# Designing a Minibinder Against RelE

Our target was RelE, the toxin of a bacterial addiction module. The site on it consisted mostly of loops and short stretches of strand, where lysines and arginines surrounded a small nonpolar patch.

Here is the target sequence: MMKTMKKLVWIGDALKQLKQFPEEIKDSIGYALHQVQEGKVPRNAKPLKGLRPAVMEIVSDYDTNTYRTVYTVKIAEVVYVLHCFQKKSKRGIKTPKQEVELIKQRLREAEILSQNKR

And here is the helical, 75-residue minibinder we started from: MDEEIEELIREYLEAIEELKIVFPENPEMAEDYKEEFEELLKLDEEEMREDLRSMLEVLKKAVEQFEEERKRRER

Structure prediction before any mutation:
Amino acid sequence: MMKTMKKLVWIGDALKQLKQFPEEIKDSIGYALHQVQEGKVPRNAKPLKGLRPAVMEIVSDYDTNTYRTVYTVKIAEVVYVLHCFQKKSKRGIKTPKQEVELIKQRLREAEILSQNKR
Amino acid sequence: MDEEIEELIREYLEAIEELKIVFPENPEMAEDYKEEFEELLKLDEEEMREDLRSMLEVLKKAVEQFEEERKRRER
Repeated sequence: MMKTMKKLVWIGDALKQLKQFPEEIKDSIGYALHQVQEGKVPRNAKPLKGLRPAVMEIVSDYDTNTYRTVYTVKIAEVVYVLHCFQKKSKRGIKTPKQEVELIKQRLREAEILSQNKR
Repeated sequence: MDEEIEELIREYLEAIEELKIVFPENPEMAEDYKEEFEELLKLDEEEMREDLRSMLEVLKKAVEQFEEERKRRER
């Protein structure tokens, strides 16, 4: 049976930010997002705590840098990519408040878009 | 109403335990899902139902995928 592919929608400048990442990171995130579109869960994805509705983040490491890609899971047939950003340090450093607030804003935008696209 | 939520809770907790078994090399993933579960329980009933359904679907799919990957390595 052919798998249903979810539509991929980029909020704000998320795609522009992704395009600035190293090529290896772009390839990794692209593969992971393709898995998400197939309804799969990438091995490097985890829930991002404390956001409503629930969202996931893809964690991609290259050299000494960590890159995060945040996407939605609740909206049928569409994956909204909310934010792509780089963290300078690895695990143990919390996501900066500025990034969290941007993700919250774009999550609200995605919810509005999903209701309007009925 | 509360019967569906009770079932979703039971299934979610079972899936977290399964995740630990099928993907033991990343115990932090199971902990991340457990922490999200604790946040979901703070929601009102309708939001809890919706979010539990969504996250349970994600979690079950992850368990299924990682189990398939583990079996392929053992062969």

Every structure and binding effect you will meet was computed, not measured.

At the start, the binder's second helix lay against target K46, P47 and K49. Its third helix covered target V41, A54, M56 and V73, and formed salt bridges with target R43 and K74. Each candidate was made from the best design so far, the incumbent, and compared with it. All mutations were in the binder.

## Around target A54 and P47

We began with D51Y, in the third helix. For this variant, predicted binding probably persisted unchanged. The aspartate had only grazed target P53 and A54, while the tyrosine settled against A54. Contacts appeared elsewhere too, but they brought no clear advantage, and we kept the starting design.

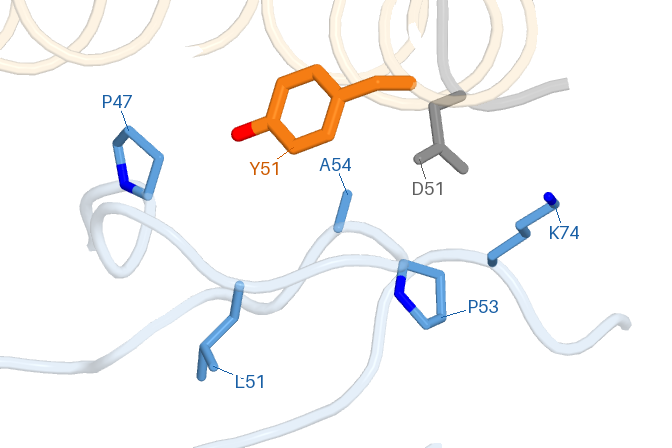
D51Y, with the old side chain in gray, the new one in orange, and target residues including P53, A54 and K74 in blue. In every panel, a dashed line is a polar contact in that particular model; a bond that most other predictions lack is treated as absent in the text.

Next came Y33K, in the second helix. Per the model, it probably impaired recognition severely. The tyrosine had rested on target P47; with lysine, the binder could not be placed reliably at all. Aromatic rings stack well on proline, and a flexible, charged chain was presumably a poor substitute.

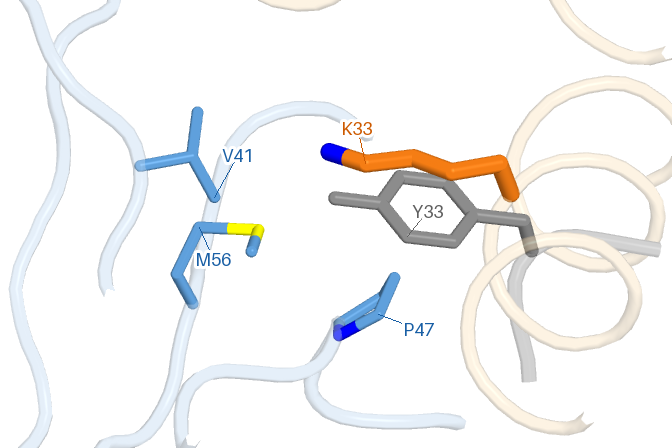
Y33K beside target V41, P47 and M56.

What about Y33F, at the same position? Predicted binding improved, tentatively. Phenylalanine kept the contact with target P47 and added M56, while binder D51 gained packing and a backbone hydrogen bond at target A54. Removing the hydroxyl may have suited the ring to these nonpolar neighbours. This candidate became the incumbent.

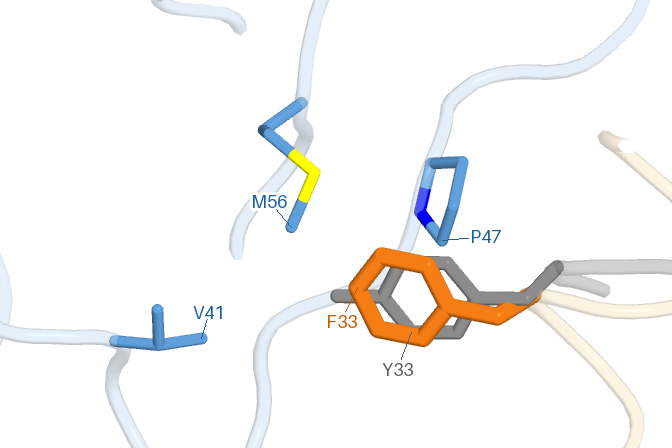
Y33F with target V41, P47 and M56.

## The loop around target R43

One candidate combined M29Q in the second helix with Q65E and F66R in the third. Its modelled binding probably deteriorated. Binder Q29 traded packing on target R43 for hydrogen bonds to the backbone of P42, R43 and A45. Binder E65, lacking an amide donor, lost the hydrogen bond to target V41. Binder R66 bonded to that backbone instead, but brought positive charge close to target R43. No single mutation could be blamed.

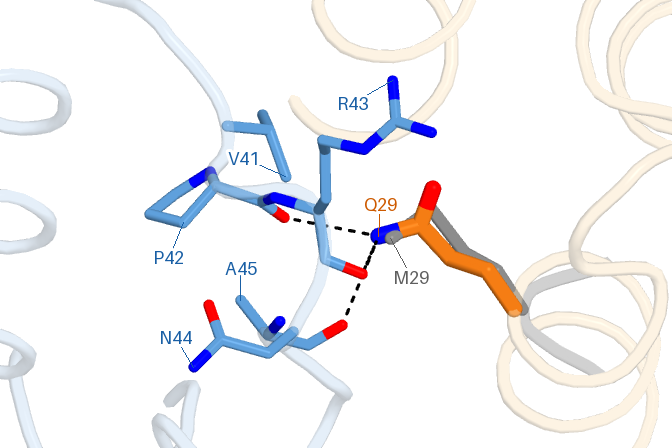
M29Q along target residues V41 to A45.

Then we had M29Q and F66R without Q65E. Per the model, this pair probably impaired recognition too, so the glutamate was not needed for a decline. Binder R66 again sat near target R43. In both candidates, binder F33 lost target M56, and binder D51 lost target P53 and its hydrogen bond to A54, suggesting that the new backbone bonds came at a price elsewhere.

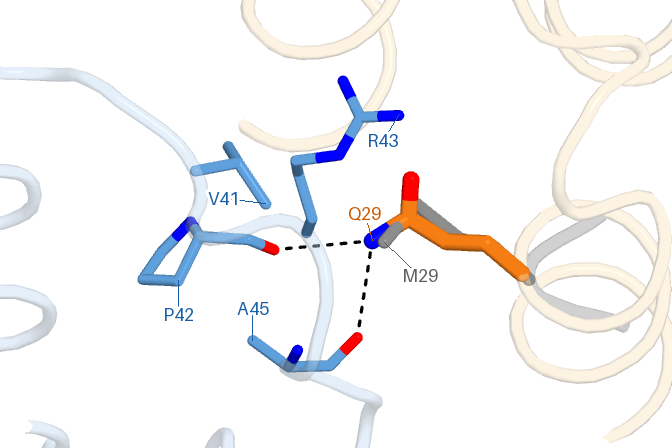
M29Q near target V41, P42, R43 and A45.

After F23A, in a binder loop, predicted binding was reduced, tentatively. The ring had lain against target R43, which alanine could scarcely reach, and binder D51 also lost some contacts. Arginine offers a long stem and a flat charged end, both good partners for an aromatic ring, which may explain the cost.

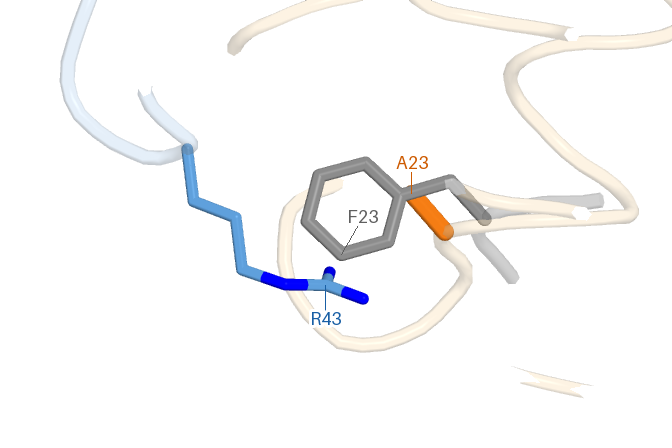
F23A next to target R43.

## Target R52 and the rim of the site

The next candidate carried M48Q, D51Y and Q65E, all in the third helix. Its computed binding probably deteriorated sharply. Binder position 48 made no lasting contact before or after. Binder Y51 kept packing on target A54, but gave up the aspartate's backbone hydrogen bond there, its packing on R52 and P53, and its salt bridge with R52. Binder E65 again lost the hydrogen bond to target V41.

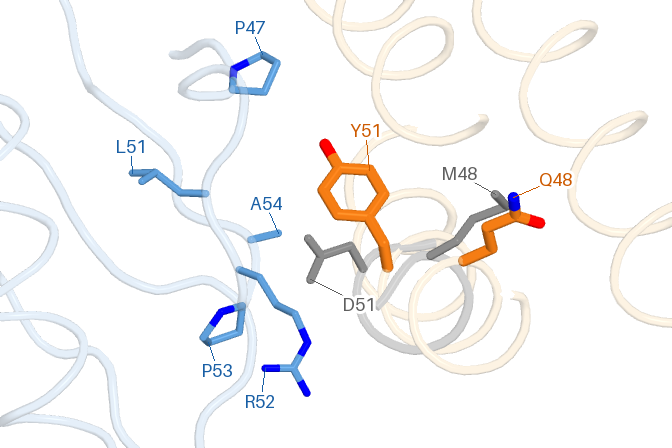
D51Y and M48Q, with target residues including R52, P53 and A54.

Now take D51Y alone, this time on the Y33F incumbent. Per the model, it probably impaired recognition, though less than the triple mutation had, so M48Q, Q65E or both had apparently added to that loss. Why had the same substitution been neutral earlier? The aspartate was now well engaged with target R52, P53 and A54, so there was presumably more to lose.

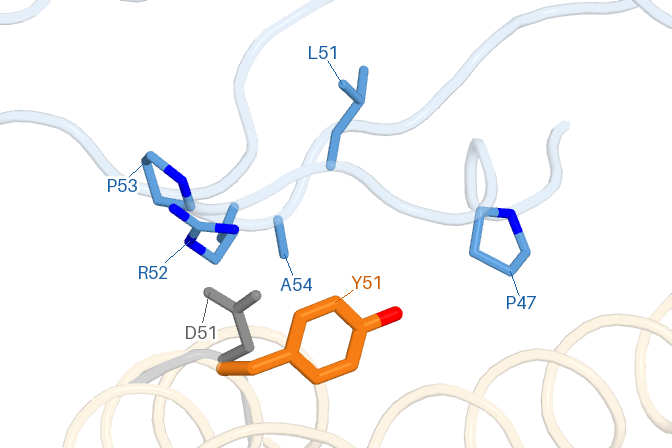
D51Y among target P47, L51, R52, P53 and A54.

Predicted binding after K61Q, in the third helix, was unchanged, tentatively. The lysine had just brushed target G39, whereas glutamine lay against G39, K40 and V41. The extra packing did not translate into a gain, and the Y33F design stayed in place.

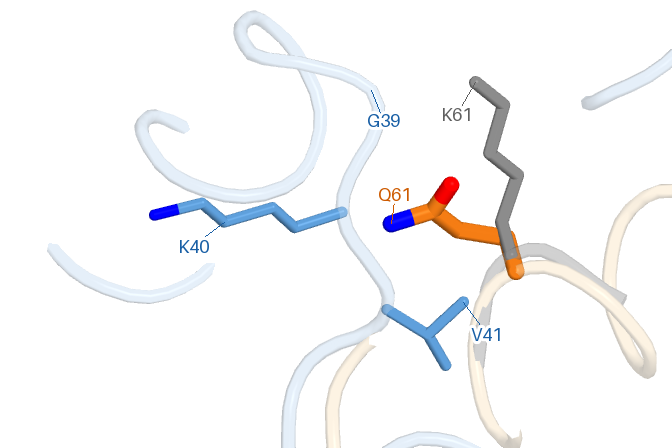
K61Q beside target G39, K40 and V41.

For the variant combining F23Q, E39D and E47P, modelled binding probably deteriorated by a wide margin. Binder Q23 hardly reached target R43. Binder D39, in the second helix, exchanged packing on target K49 for a salt bridge. The new proline, early in the third helix, gave up the glutamate's packing and salt bridge with target R52. Loosening both arginines was a plausible cause, but we could not separate the effects.

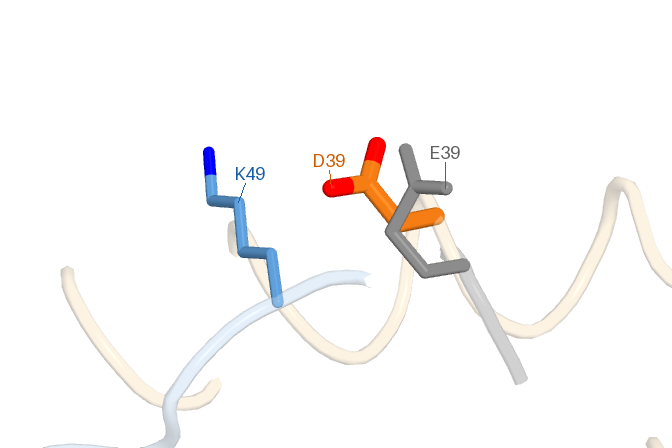
E39D with target K49.

Then came D32G and L40I in the second helix, with E64K in the third. Per the model, they probably enhanced recognition. Binder G32 gave up packing on target K46, binder I40 only skimmed target R52, and binder position 64 stayed clear of the target. Elsewhere, binder M29 reached target V41, binder E36 bonded to the backbone of target G50, and binder S54 met target K74, while binder D51 let go of target P53 and A54. The binder may have settled differently. All three mutations were carried forward, with none singled out for credit.

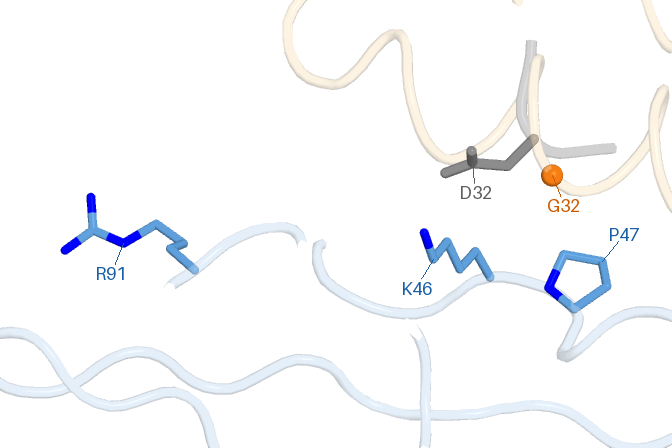
D32G near target K46, P47 and R91.

## Target V41 and its surroundings

On this incumbent, M29Q alone left predicted binding unchanged, tentatively. Methionine had leaned on target V41 and R43; glutamine instead hydrogen-bonded to the backbone of P42 and A45. It looked like an even trade, and we kept methionine.

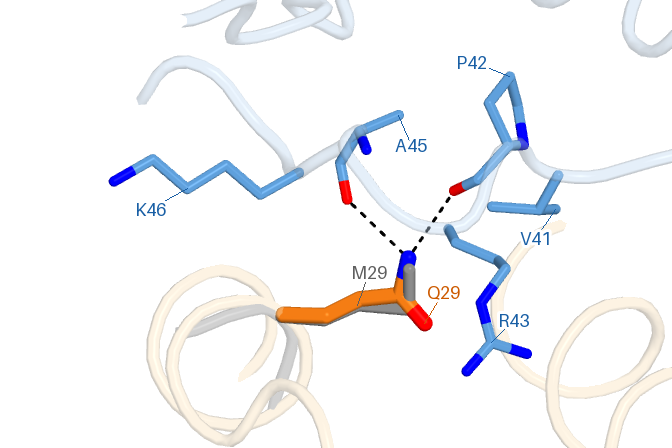
M29Q with target residues including V41, P42, R43 and A45.

For the variant with D51Y and F66D, computed binding probably deteriorated greatly. Binder Y51 replaced the salt bridge to target R52 with packing across R52, P53 and A54. Binder D66 lost the ring's contact with target R43 and, despite its opposite charge, formed no steady replacement. Aspartate may have been too short, although this pair did not isolate its effect.

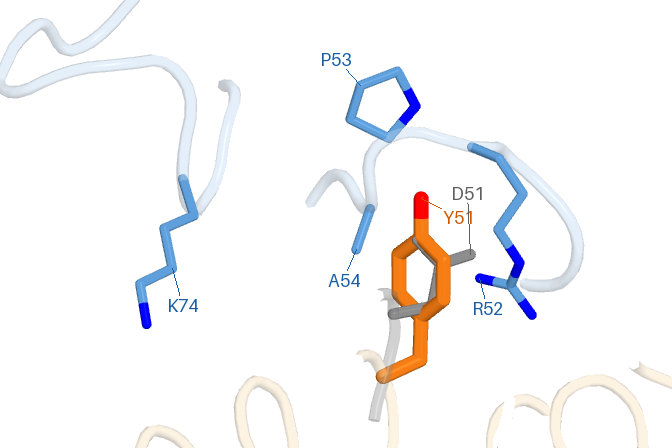
D51Y beside target R52, P53, A54 and K74.

Per the model, F66R by itself probably left recognition intact. Arginine still lay against target R43 and added a hydrogen bond to the backbone of target V41, perhaps offsetting the repulsion between like charges. Its earlier decline alongside M29Q could therefore have reflected either the pairing or the older incumbent. Phenylalanine stayed.

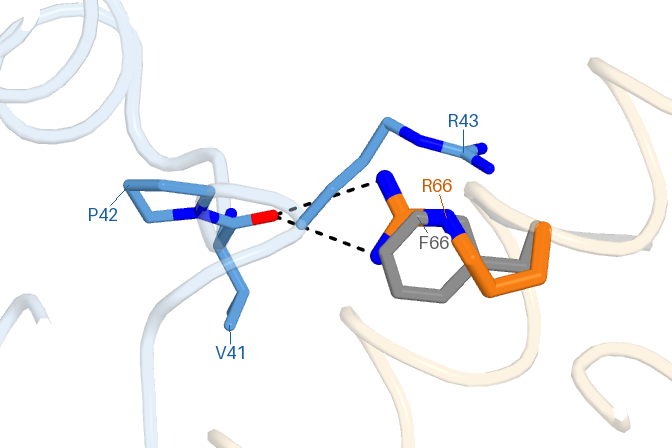
F66R near target V41, P42 and R43.

After F33W, L43I and K61L together, predicted binding was much reduced, tentatively. Binder W33 still covered target P47 and M56, binder I43, in a loop, still met target R52, and binder L61 only grazed target G39. However, binder N26 lost its hydrogen bond to the backbone of target R43, and binder M29 lost target V41. The bulkier ring might have shifted the helix, but the contacts did not explain so large a drop.

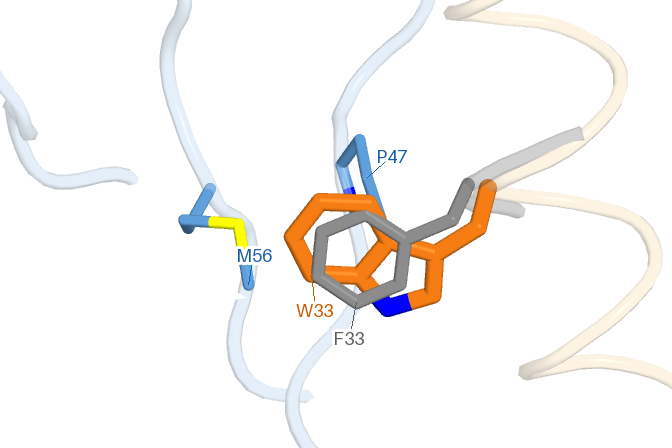
F33W with target P47 and M56.

K61Q then returned, on the current incumbent. For this variant, modelled binding probably improved. Here the lysine had been sitting near target K6, another positive charge; glutamine removed that pairing and rested on target G39. Relief of repulsion would fit the earlier neutral result, when no such pairing had been seen. Although binder E50 and S54 lost contacts with target K74, this became the incumbent.

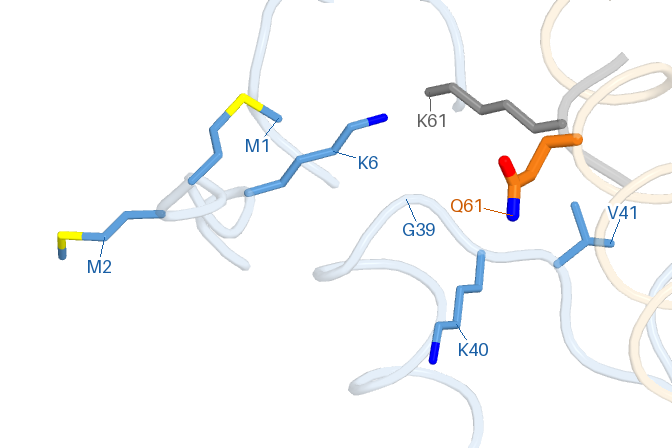
K61Q with target residues including K6, G39, K40 and V41.

## The flanks of the second helix

Per the model, K34L probably left recognition intact. Neither lysine nor leucine made a lasting contact with the target, so the change in charge apparently had little to act on. We did not keep it.

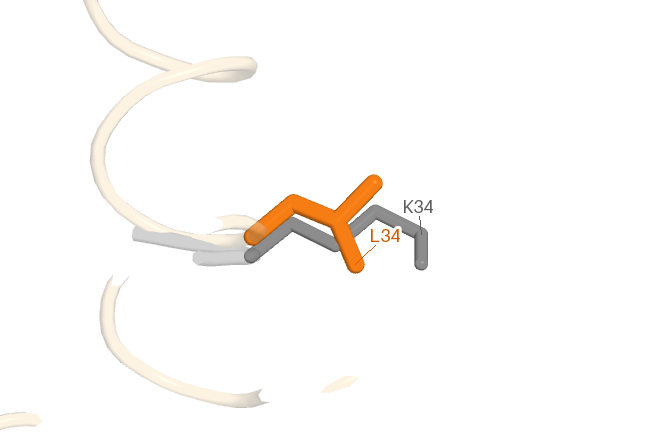
K34L, with no target residue close enough to be drawn.

Predicted binding after E28R was unchanged, tentatively. Both side chains only brushed target K46, which suggested that this position was too peripheral for a charge reversal to matter. The incumbent stood.

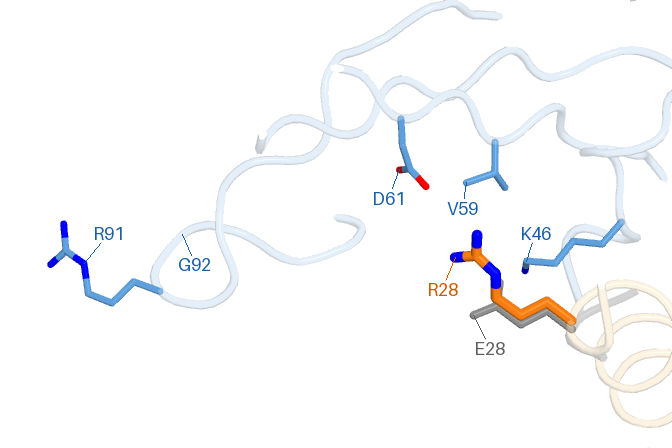
E28R with target residues including K46, D61 and R91.

## The loop from target R52 to A54

For the variant with D51Y and E67G, both in the third helix, computed binding probably improved. Binder D51 had held only its salt bridge with target R52, and tyrosine replaced that with packing across R52, P53 and A54. Binder position 67 made no steady contact either way. The aspartate may have been cheaper to replace once its backbone hydrogen bond was gone, and this time binder F66 remained. Still, we could not divide the credit between the mutations, and both were kept.

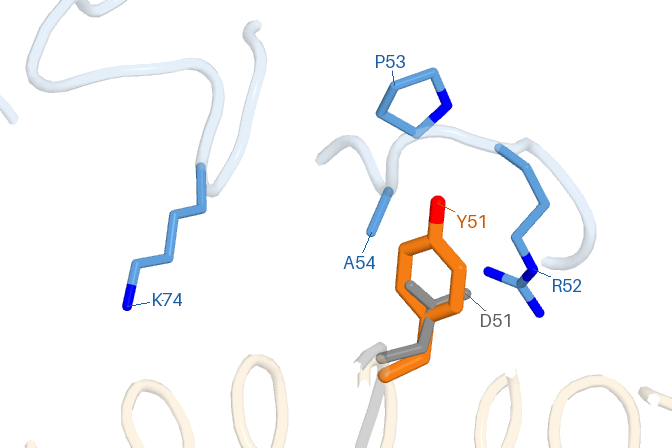
D51Y against target R52, P53, A54 and K74.

## The whole interface

That candidate was the best overall, carrying D32G, Y33F, L40I, D51Y, K61Q, E64K and E67G. It was predicted to bind far better than the starting design, with a confidently modelled interface.

Here is its sequence: MDEEIEELIREYLEAIEELKIVFPENPEMAEGFKEEFEEILKLDEEEMREYLRSMLEVLKQAVKQFGEERKRRER

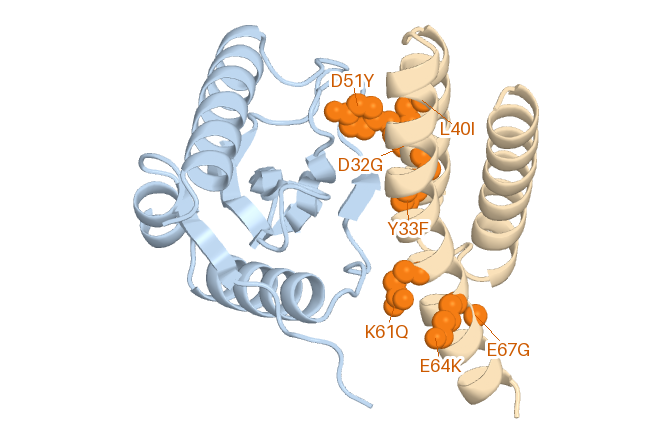
The whole final complex, with the target in pale blue, the binder in pale orange, and side chains that differ from the start as orange spheres.

So what did RelE want from a binder? The predictions favored a nonpolar centre, with phenylalanine at binder position 33 on target P47, and binder M29, M55, V58 and A62 covering target V41, A54, M56 and V73. They also favored large side chains against target R43, supplied by binder F23 and F66, with arginine tolerated at 66 as a single change.

Around that centre, the preferred design paired binder E36, E57 and E69 with target R52, K74 and R43, respectively, though those glutamates were never varied. It used neutral glutamines at binder positions 61 and 65, the latter bonding to the backbone of target V41. Binder position 51 depended on context: aspartate was favored while it held both target R52 and the A54 backbone, whereas the best design had a tyrosine spread across that loop.

The predictions argued against lysine at binder position 33, alanine at 23, and a positive charge at 61 when it lay near target K6. Less certainly, because they came only in combinations, they cautioned against tryptophan at 33, glutamine at 23, glutamate at 65 and aspartate at 66.